# Interface edits in a minibinder for a MarR family regulator

The target is a MarR family winged helix-turn-helix transcriptional regulator from Actinomycetes.

Target sequence: MSRPGAPPAGTSGGEPPDRTPVARFEAGVSALVRWSESNHIRLAVARRSGCDLASSELRLLEHFDLVAPMRVSDVAECLHVDVSTVSIQLRRLRQERLVEGLPDGSDGRVTLVSITAEGRVVMARVRAARRELLGEVFAQLPAAELEQAARVLLLVQQHMLGDARRTGG

Starting binder sequence: MSEEERERRREEFRREMSRLFFEFFRRRPRRGERSRENREAFLRGLEEILRKYPDEDDYIIYLSGIYLLIARNILQ

Structure prediction before any mutation:
Amino acid sequence: MSRPGAPPAGTSGGEPPDRTPVARFEAGVSALVRWSESNHIRLAVARRSGCDLASSELRLLEHFDLVAPMRVSDVAECLHVDVSTVSIQLRRLRQERLVEGLPDGSDGRVTLVSITAEGRVVMARVRAARRELLGEVFAQLPAAELEQAARVLLLVQQHMLGDARRTGG
Amino acid sequence: MSEEERERRREEFRREMSRLFFEFFRRRPRRGERSRENREAFLRGLEEILRKYPDEDDYIIYLSGIYLLIARNILQ
Repeated sequence: MSRPGAPPAGTSGGEPPDRTPVARFEAGVSALVRWSESNHIRLAVARRSGCDLASSELRLLEHFDLVAPMRVSDVAECLHVDVSTVSIQLRRLRQERLVEGLPDGSDGRVTLVSITAEGRVVMARVRAARRELLGEVFAQLPAAELEQAARVLLLVQQHMLGDARRTGG
Repeated sequence: MSEEERERRREEFRREMSRLFFEFFRRRPRRGERSRENREAFLRGLEEILRKYPDEDDYIIYLSGIYLLIARNILQ
């Protein structure tokens, strides 16, 4: 019945939660990602914006709002999806006239896909809805604290650029 | 900075990024992959654009994150 040096409770396989600032930051980012991808938030955005596009269709429209007109194959590369998947998702966007085909200026035969003015209006409504939701969540937070959090997140993004540069070395 | 100046800078940023992506995709891959030279030129252009637009504007911060994610996808 001796217990010399008995380990603390929970010794087999378990580690205590890491409470360092970096671990807490990682947990926070993971929670925000899950929140932003949740069906609850997607539906809340849809109600506020009037946009009932599926998540994949909205992601595709957002791509054309942000990036140059491009071939379907290039879009597939940007999004890491099959060309056939992009083509299917484009069907509704074309039907609703949120995107359109343009001639490829280099040879005139390859059709580029481009966002329309109506597509830009839809994206603006979606973005406004997202900001309204975040504004409600952070209504009681001092603006300086929110700005500081945004700056910290930007530092993470800048490191992603540094990692990409290492291929030149 | 006035709201008009802020909006003008946002439009310039989007235009420069669109041009960067357009130039990258104009060059057709030879074997289904982009050349090392093409990828390096894209990264250099991306760094230059991000450096020209400091991260003090919320919309530019938001767009920068999206452009960086897309860049990761196309450079894999």

All structures and binding effects here are predictions from computer-generated interfaces, not measurements.

## 1. Y62->W

Binder Y62, in helix 3, only grazes target E62 and R130. With Y62->W, predicted affinity rises, and this mutant becomes the baseline. The larger ring packs against target L66 and probably buries more nonpolar surface, although binder F22 loses contact with target A68.

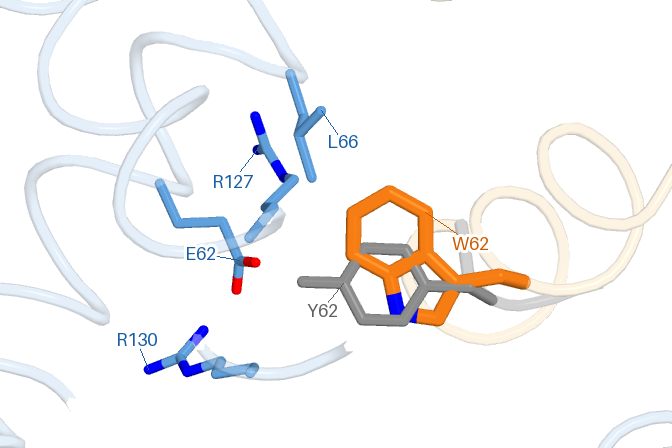
Y62->W near target E62, L66, R127 and R130, with the old side chain gray, the new one orange and target residues blue. Each close-up shows one of several predicted models, with close polar atoms joined by dashes; the text follows the consensus of the predictions, so the two can differ.

## 2. F25->Y and I70->V

Binder F25, in helix 1, rests on target M70, D74 and C78, and I70 in helix 3 also touches target C78. Predicted affinity falls sharply, and no reliable pose emerges. An added hydroxyl or a shortened side chain could disturb packing around target C78, but the two effects cannot be separated.

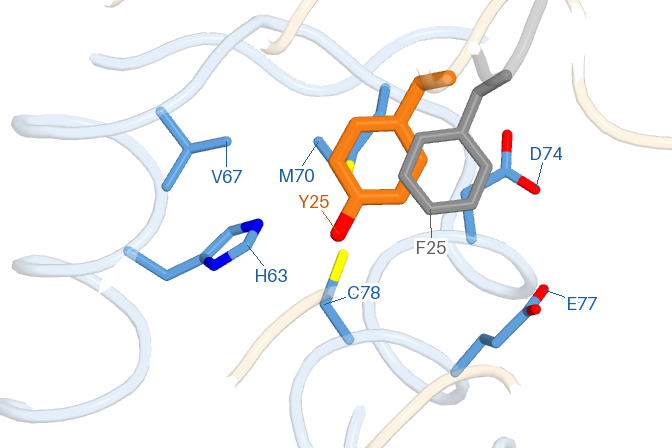
F25->Y, overlaid on the baseline pose, near target M70, D74 and C78.

## 3. Y67->H

Binder Y67, in helix 3, hydrogen-bonds to the backbone of target L66 and packs against target V67. The edit is expected to hurt badly, leaving the binding mode uncertain. Histidine is shorter and more polar, so it probably covers this nonpolar patch poorly.

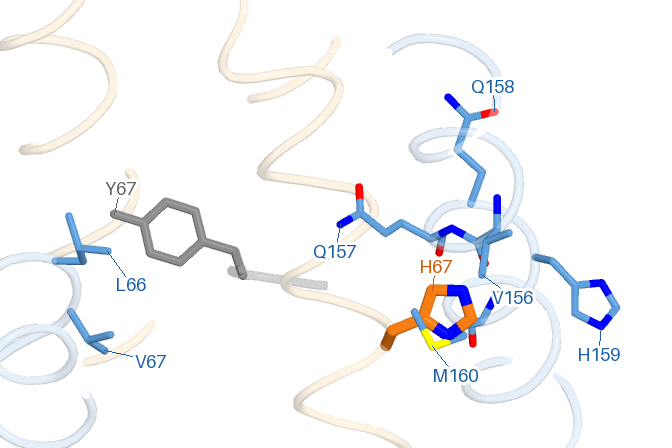
Y67->H, overlaid on the baseline pose, near target L66 and V67.

## 4. F21->Y and Y67->L

Binder F21, in helix 1, and Y67 both touch target V67, with Y67 also bonding to the target L66 backbone. The predicted effect is strongly negative, with no dependable pose. Leucine, like histidine, lacks tyrosine's reach, though the new hydroxyl at binder position 21 may also contribute.

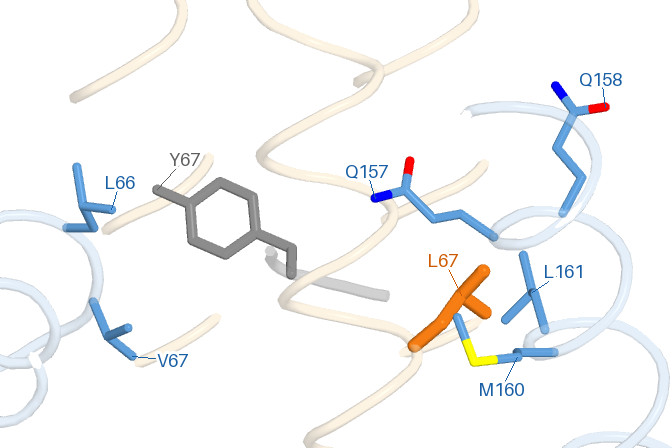
Y67->L, overlaid on the baseline pose, near target L66 and V67.

## 5. L63->F

Binder L63, in helix 3, lies against target L66. This mutant is expected to be a much weaker binder and cannot be placed reliably. Both side chains are hydrophobic, which suggests that the rigid ring has the wrong size or shape.

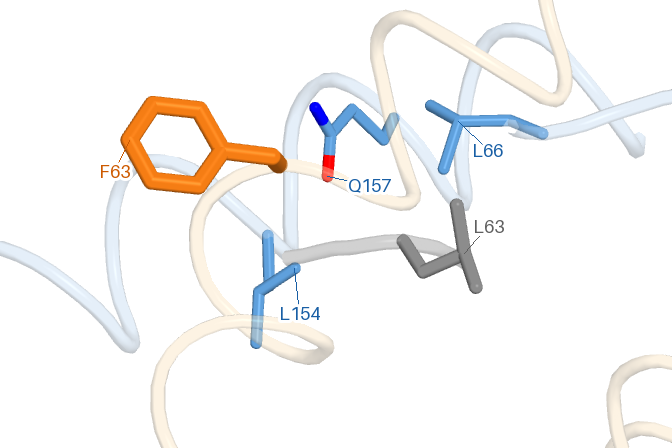
L63->F, overlaid on the baseline pose, near target L66, L154 and Q157.

## 6. F25->V and L68->I

Binder F25 covers target M70, D74 and C78, while L68 in helix 3 meets target L161. Predicted affinity decreases steeply, and the complex has no convincing arrangement. Valine gives up much of the ring's surface, and both replacements branch near the backbone, which helices tend to disfavor. Either edit could be responsible.

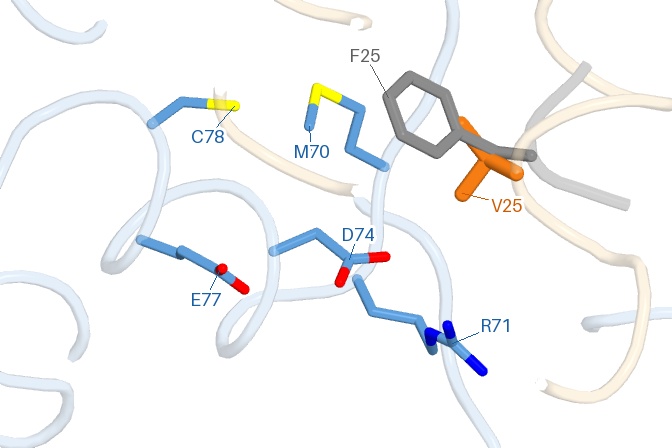
F25->V near target M70, D74 and C78.

## 7. E47->Y and I74->L

Binder E47, in helix 2, brushes target R165, and I74 in helix 3 packs against target E77 and C78. The pair is expected to hurt considerably. Y47 settles against target R165 and L74 keeps the isoleucine's partners, but the binder shifts and its S18 loses a hydrogen bond to the target V67 backbone. The local gain apparently fails to offset the altered fit.

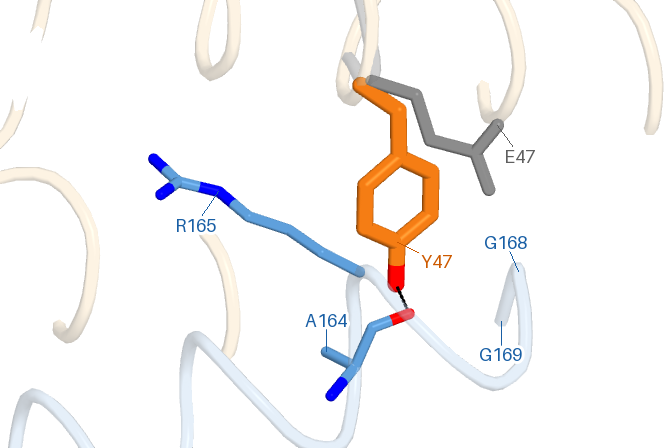
E47->Y near target A164, R165 and G168, with the baseline binder overlaid on the new pose.

## 8. E47->Y

This mutant carries only the edit at binder E47, which lightly touches target R165. Predicted affinity drops steeply, and no trustworthy pose results. The tyrosine is therefore damaging even without I74->L, perhaps because it removes a negative charge near the target's arginine.

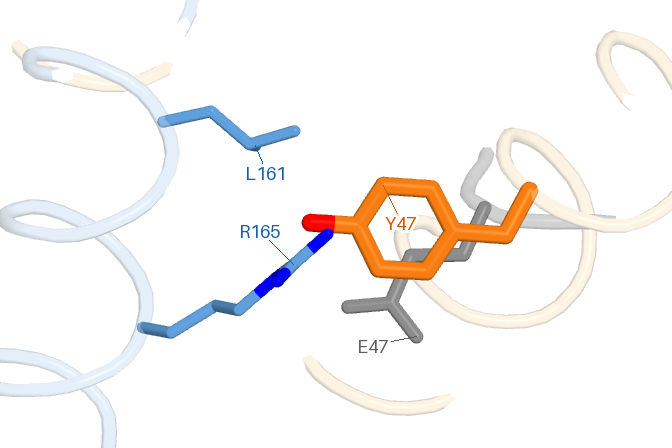
E47->Y, overlaid on the baseline pose, near target L161 and R165.

## 9. P29->D and I66->Y

Binder P29, in helix 1, has no consistent target contact, and I66 in helix 3 touches target L66. Predicted affinity increases, and both edits enter the baseline.

Y66 hydrogen-bonds to target H63 and packs against target H63, L66 and V67, while D29 finds no lasting partner. Binder L43 gains contact with target G168, and binder S18 and F21 release target V67. A ring with a polar tip plausibly suits this mixed surface, but replacing proline may also help the helix, so neither edit earns sole credit.

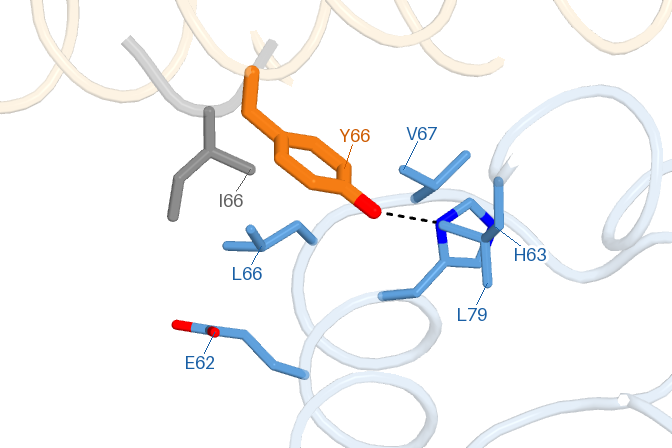
I66->Y near target H63, L66 and V67.

## 10. Y66->I and I70->R

Binder Y66 spans target H63, L66 and V67, and I70 sits against target C78. The predicted effect is negative and large, with the pose unresolved. Reverting to isoleucine removes the hydroxyl that bonds to target H63. Earlier designs dock with I66, however, so a charge beside the largely nonpolar target C78 is a likely additional problem.

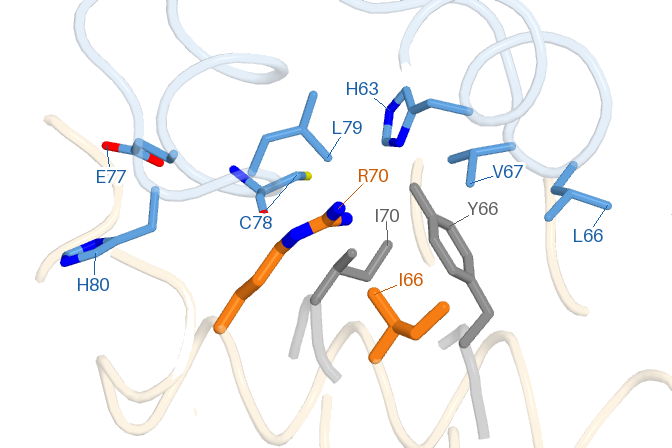
I70->R and Y66->I, overlaid on the baseline pose, near target H63, L66, V67 and C78.

## 11. G65->N and L68->R

In helix 3, binder G65 skims target Q157 and M160, and L68 packs against target M160 and L161. A much weaker binder is expected. N65 hydrogen-bonds to target Q157, but R68 only grazes target D163. The pose moves, and binder E47 loses its salt bridge to target R165. Lost hydrophobic packing may outweigh the new polar contact, although neither edit is tested alone.

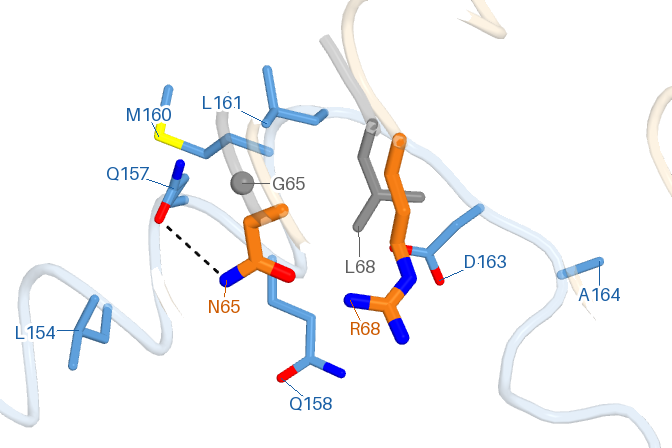
G65->N and L68->R near target Q157, M160, L161 and D163.

## 12. F22->S and N73->E

Binder F22, in helix 1, makes marginal contact with target D104. Binder N73, in helix 3, hydrogen-bonds to the target C78 backbone and packs against target C78 and H80. Predicted affinity falls. S22 just reaches target A68, and E73 only brushes target E77, C78 and H80. Glutamate cannot donate the amide's hydrogen bond and may repel target E77, though losing the F22 ring could matter too.

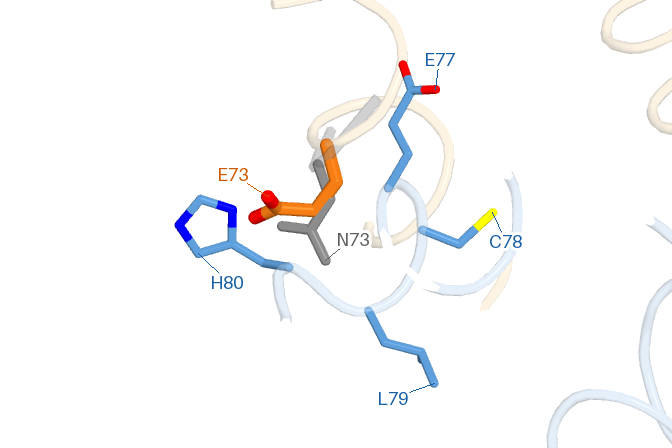
N73->E near target E77, C78 and H80.

## 13. Y66->K and R72->K

Binder Y66 engages target H63, L66 and V67, while R72, also in helix 3, lightly touches target D163 and T167. These edits are expected to hurt substantially. K66 forms a salt bridge with target E62 and still touches target L66, but leaves target H63 and V67. K72 stays peripheral. Binder W62 moves from target L66 to R127, and binder R14 approaches the like-charged target R120. The salt bridge seems a poor exchange for the ring's contacts.

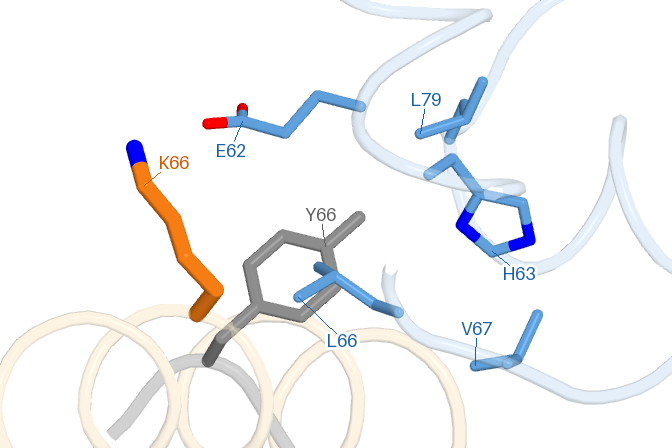
Y66->K near target E62, H63, L66 and V67.

## 14. L75->R

Binder L75, late in helix 3, has only a glancing contact with target G168. Predicted affinity decreases greatly, and no credible pose is found. So slight a contact does not explain the result.

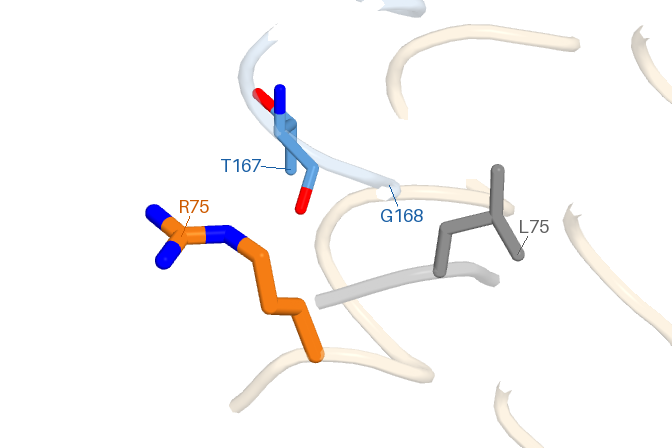
L75->R, overlaid on the baseline pose, near target T167 and G168.

## 15. F25->H and Y66->L

Binder F25 packs against target M70, D74 and C78, and Y66 against target H63, L66 and V67. The predicted effect is strongly negative, and the binder's placement is uncertain. Histidine makes one site more polar, while leucine removes the ring and hydroxyl from the other. Either could account for the loss.

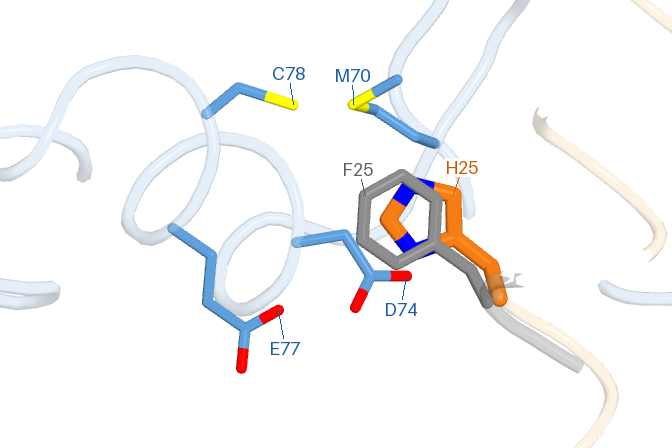
F25->H, overlaid on the baseline pose, near target M70, D74 and C78.

## 16. W62->F and I70->M

In helix 3, binder W62 touches target L66, and I70 touches target C78. This mutant is expected to be a stronger binder and becomes the baseline.

Both new side chains keep the same partners, and binder I61 gains contact with target Q157. Binder F25 releases target M70, E47 loses its salt bridge, and Y67 loses its hydrogen bond. A compact ring and a flexible methionine may fit more closely, but the contacts do not clearly explain the gain or assign it to either edit.

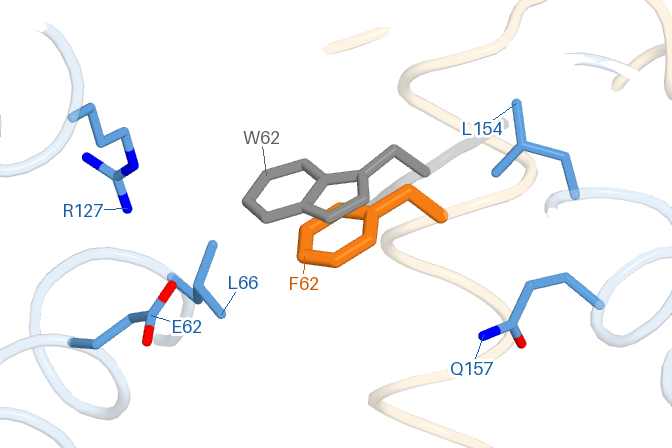
W62->F near target E62, L66 and Q157.

## 17. L63->I and Q76->H

Binder L63 packs against target L66, and Q76, in the terminal loop, grazes target H80. Predicted affinity falls markedly. I63 still touches target L66, while H76 has no persistent partner. Despite some new contacts elsewhere, binder D29 loses a salt bridge to target R71, and binder L69 leaves target M160. As with L63->F, side-chain shape may matter, though Q76->H could share the blame.

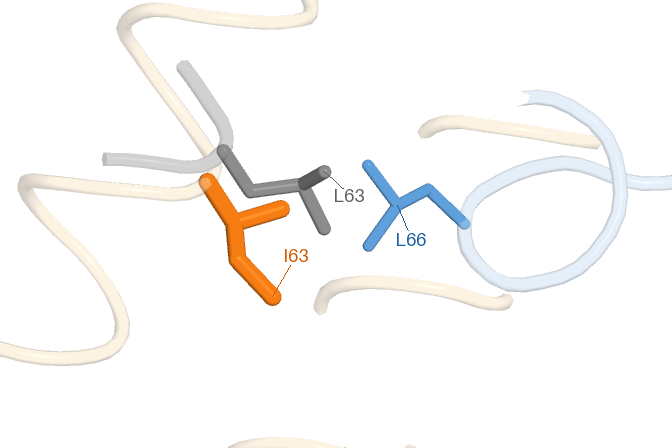
L63->I beside target L66.

## What the predictions favor

The best design is mutant 16, which differs from the start by P29->D, Y62->F, I66->Y and I70->M. Its modelled interface is confident, and its predicted affinity is far higher than the starting binder's.

Final binder sequence: MSEEERERRREEFRREMSRLFFEFFRRRDRRGERSRENREAFLRGLEEILRKYPDEDDYIIFLSGYYLLMARNILQ

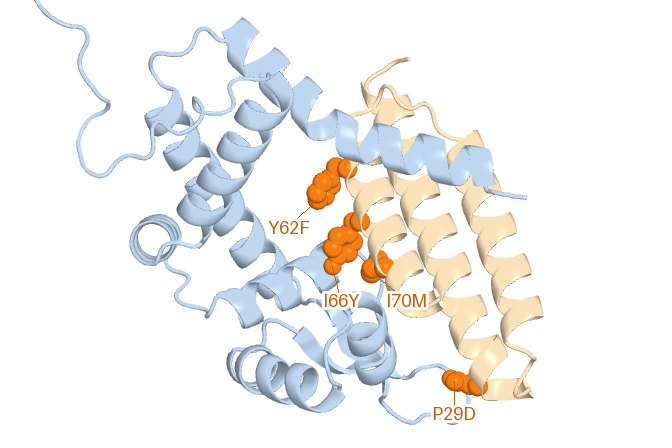
The final complex, with the target pale blue, the binder pale orange and the side chains that differ from the start as orange spheres.

The predictions favor an interface carried mainly by helix 3. Around target H63, L66 and V67, they favor a nonpolar ring at binder position 62, leucine at 63, and tyrosines at 66 and 67. Target C78 is best served by nonpolar side chains at binder positions 21, 25, 70 and 74, with the N73 amide bonding to its backbone. Binder L50, L68 and L69 supply hydrophobic cover for target M160 and L161. In helix 1, binder R28 and D29 pair with target E77 and R71.

The single edits to avoid in the binder are L63->F, Y67->H, E47->Y and L75->R. Combined edits argue, less directly, against replacing F25 or Y66 and against charges at positions 68, 70 and 73. A new hydrogen bond or salt bridge is not predicted to help when the same mutant gives up established packing.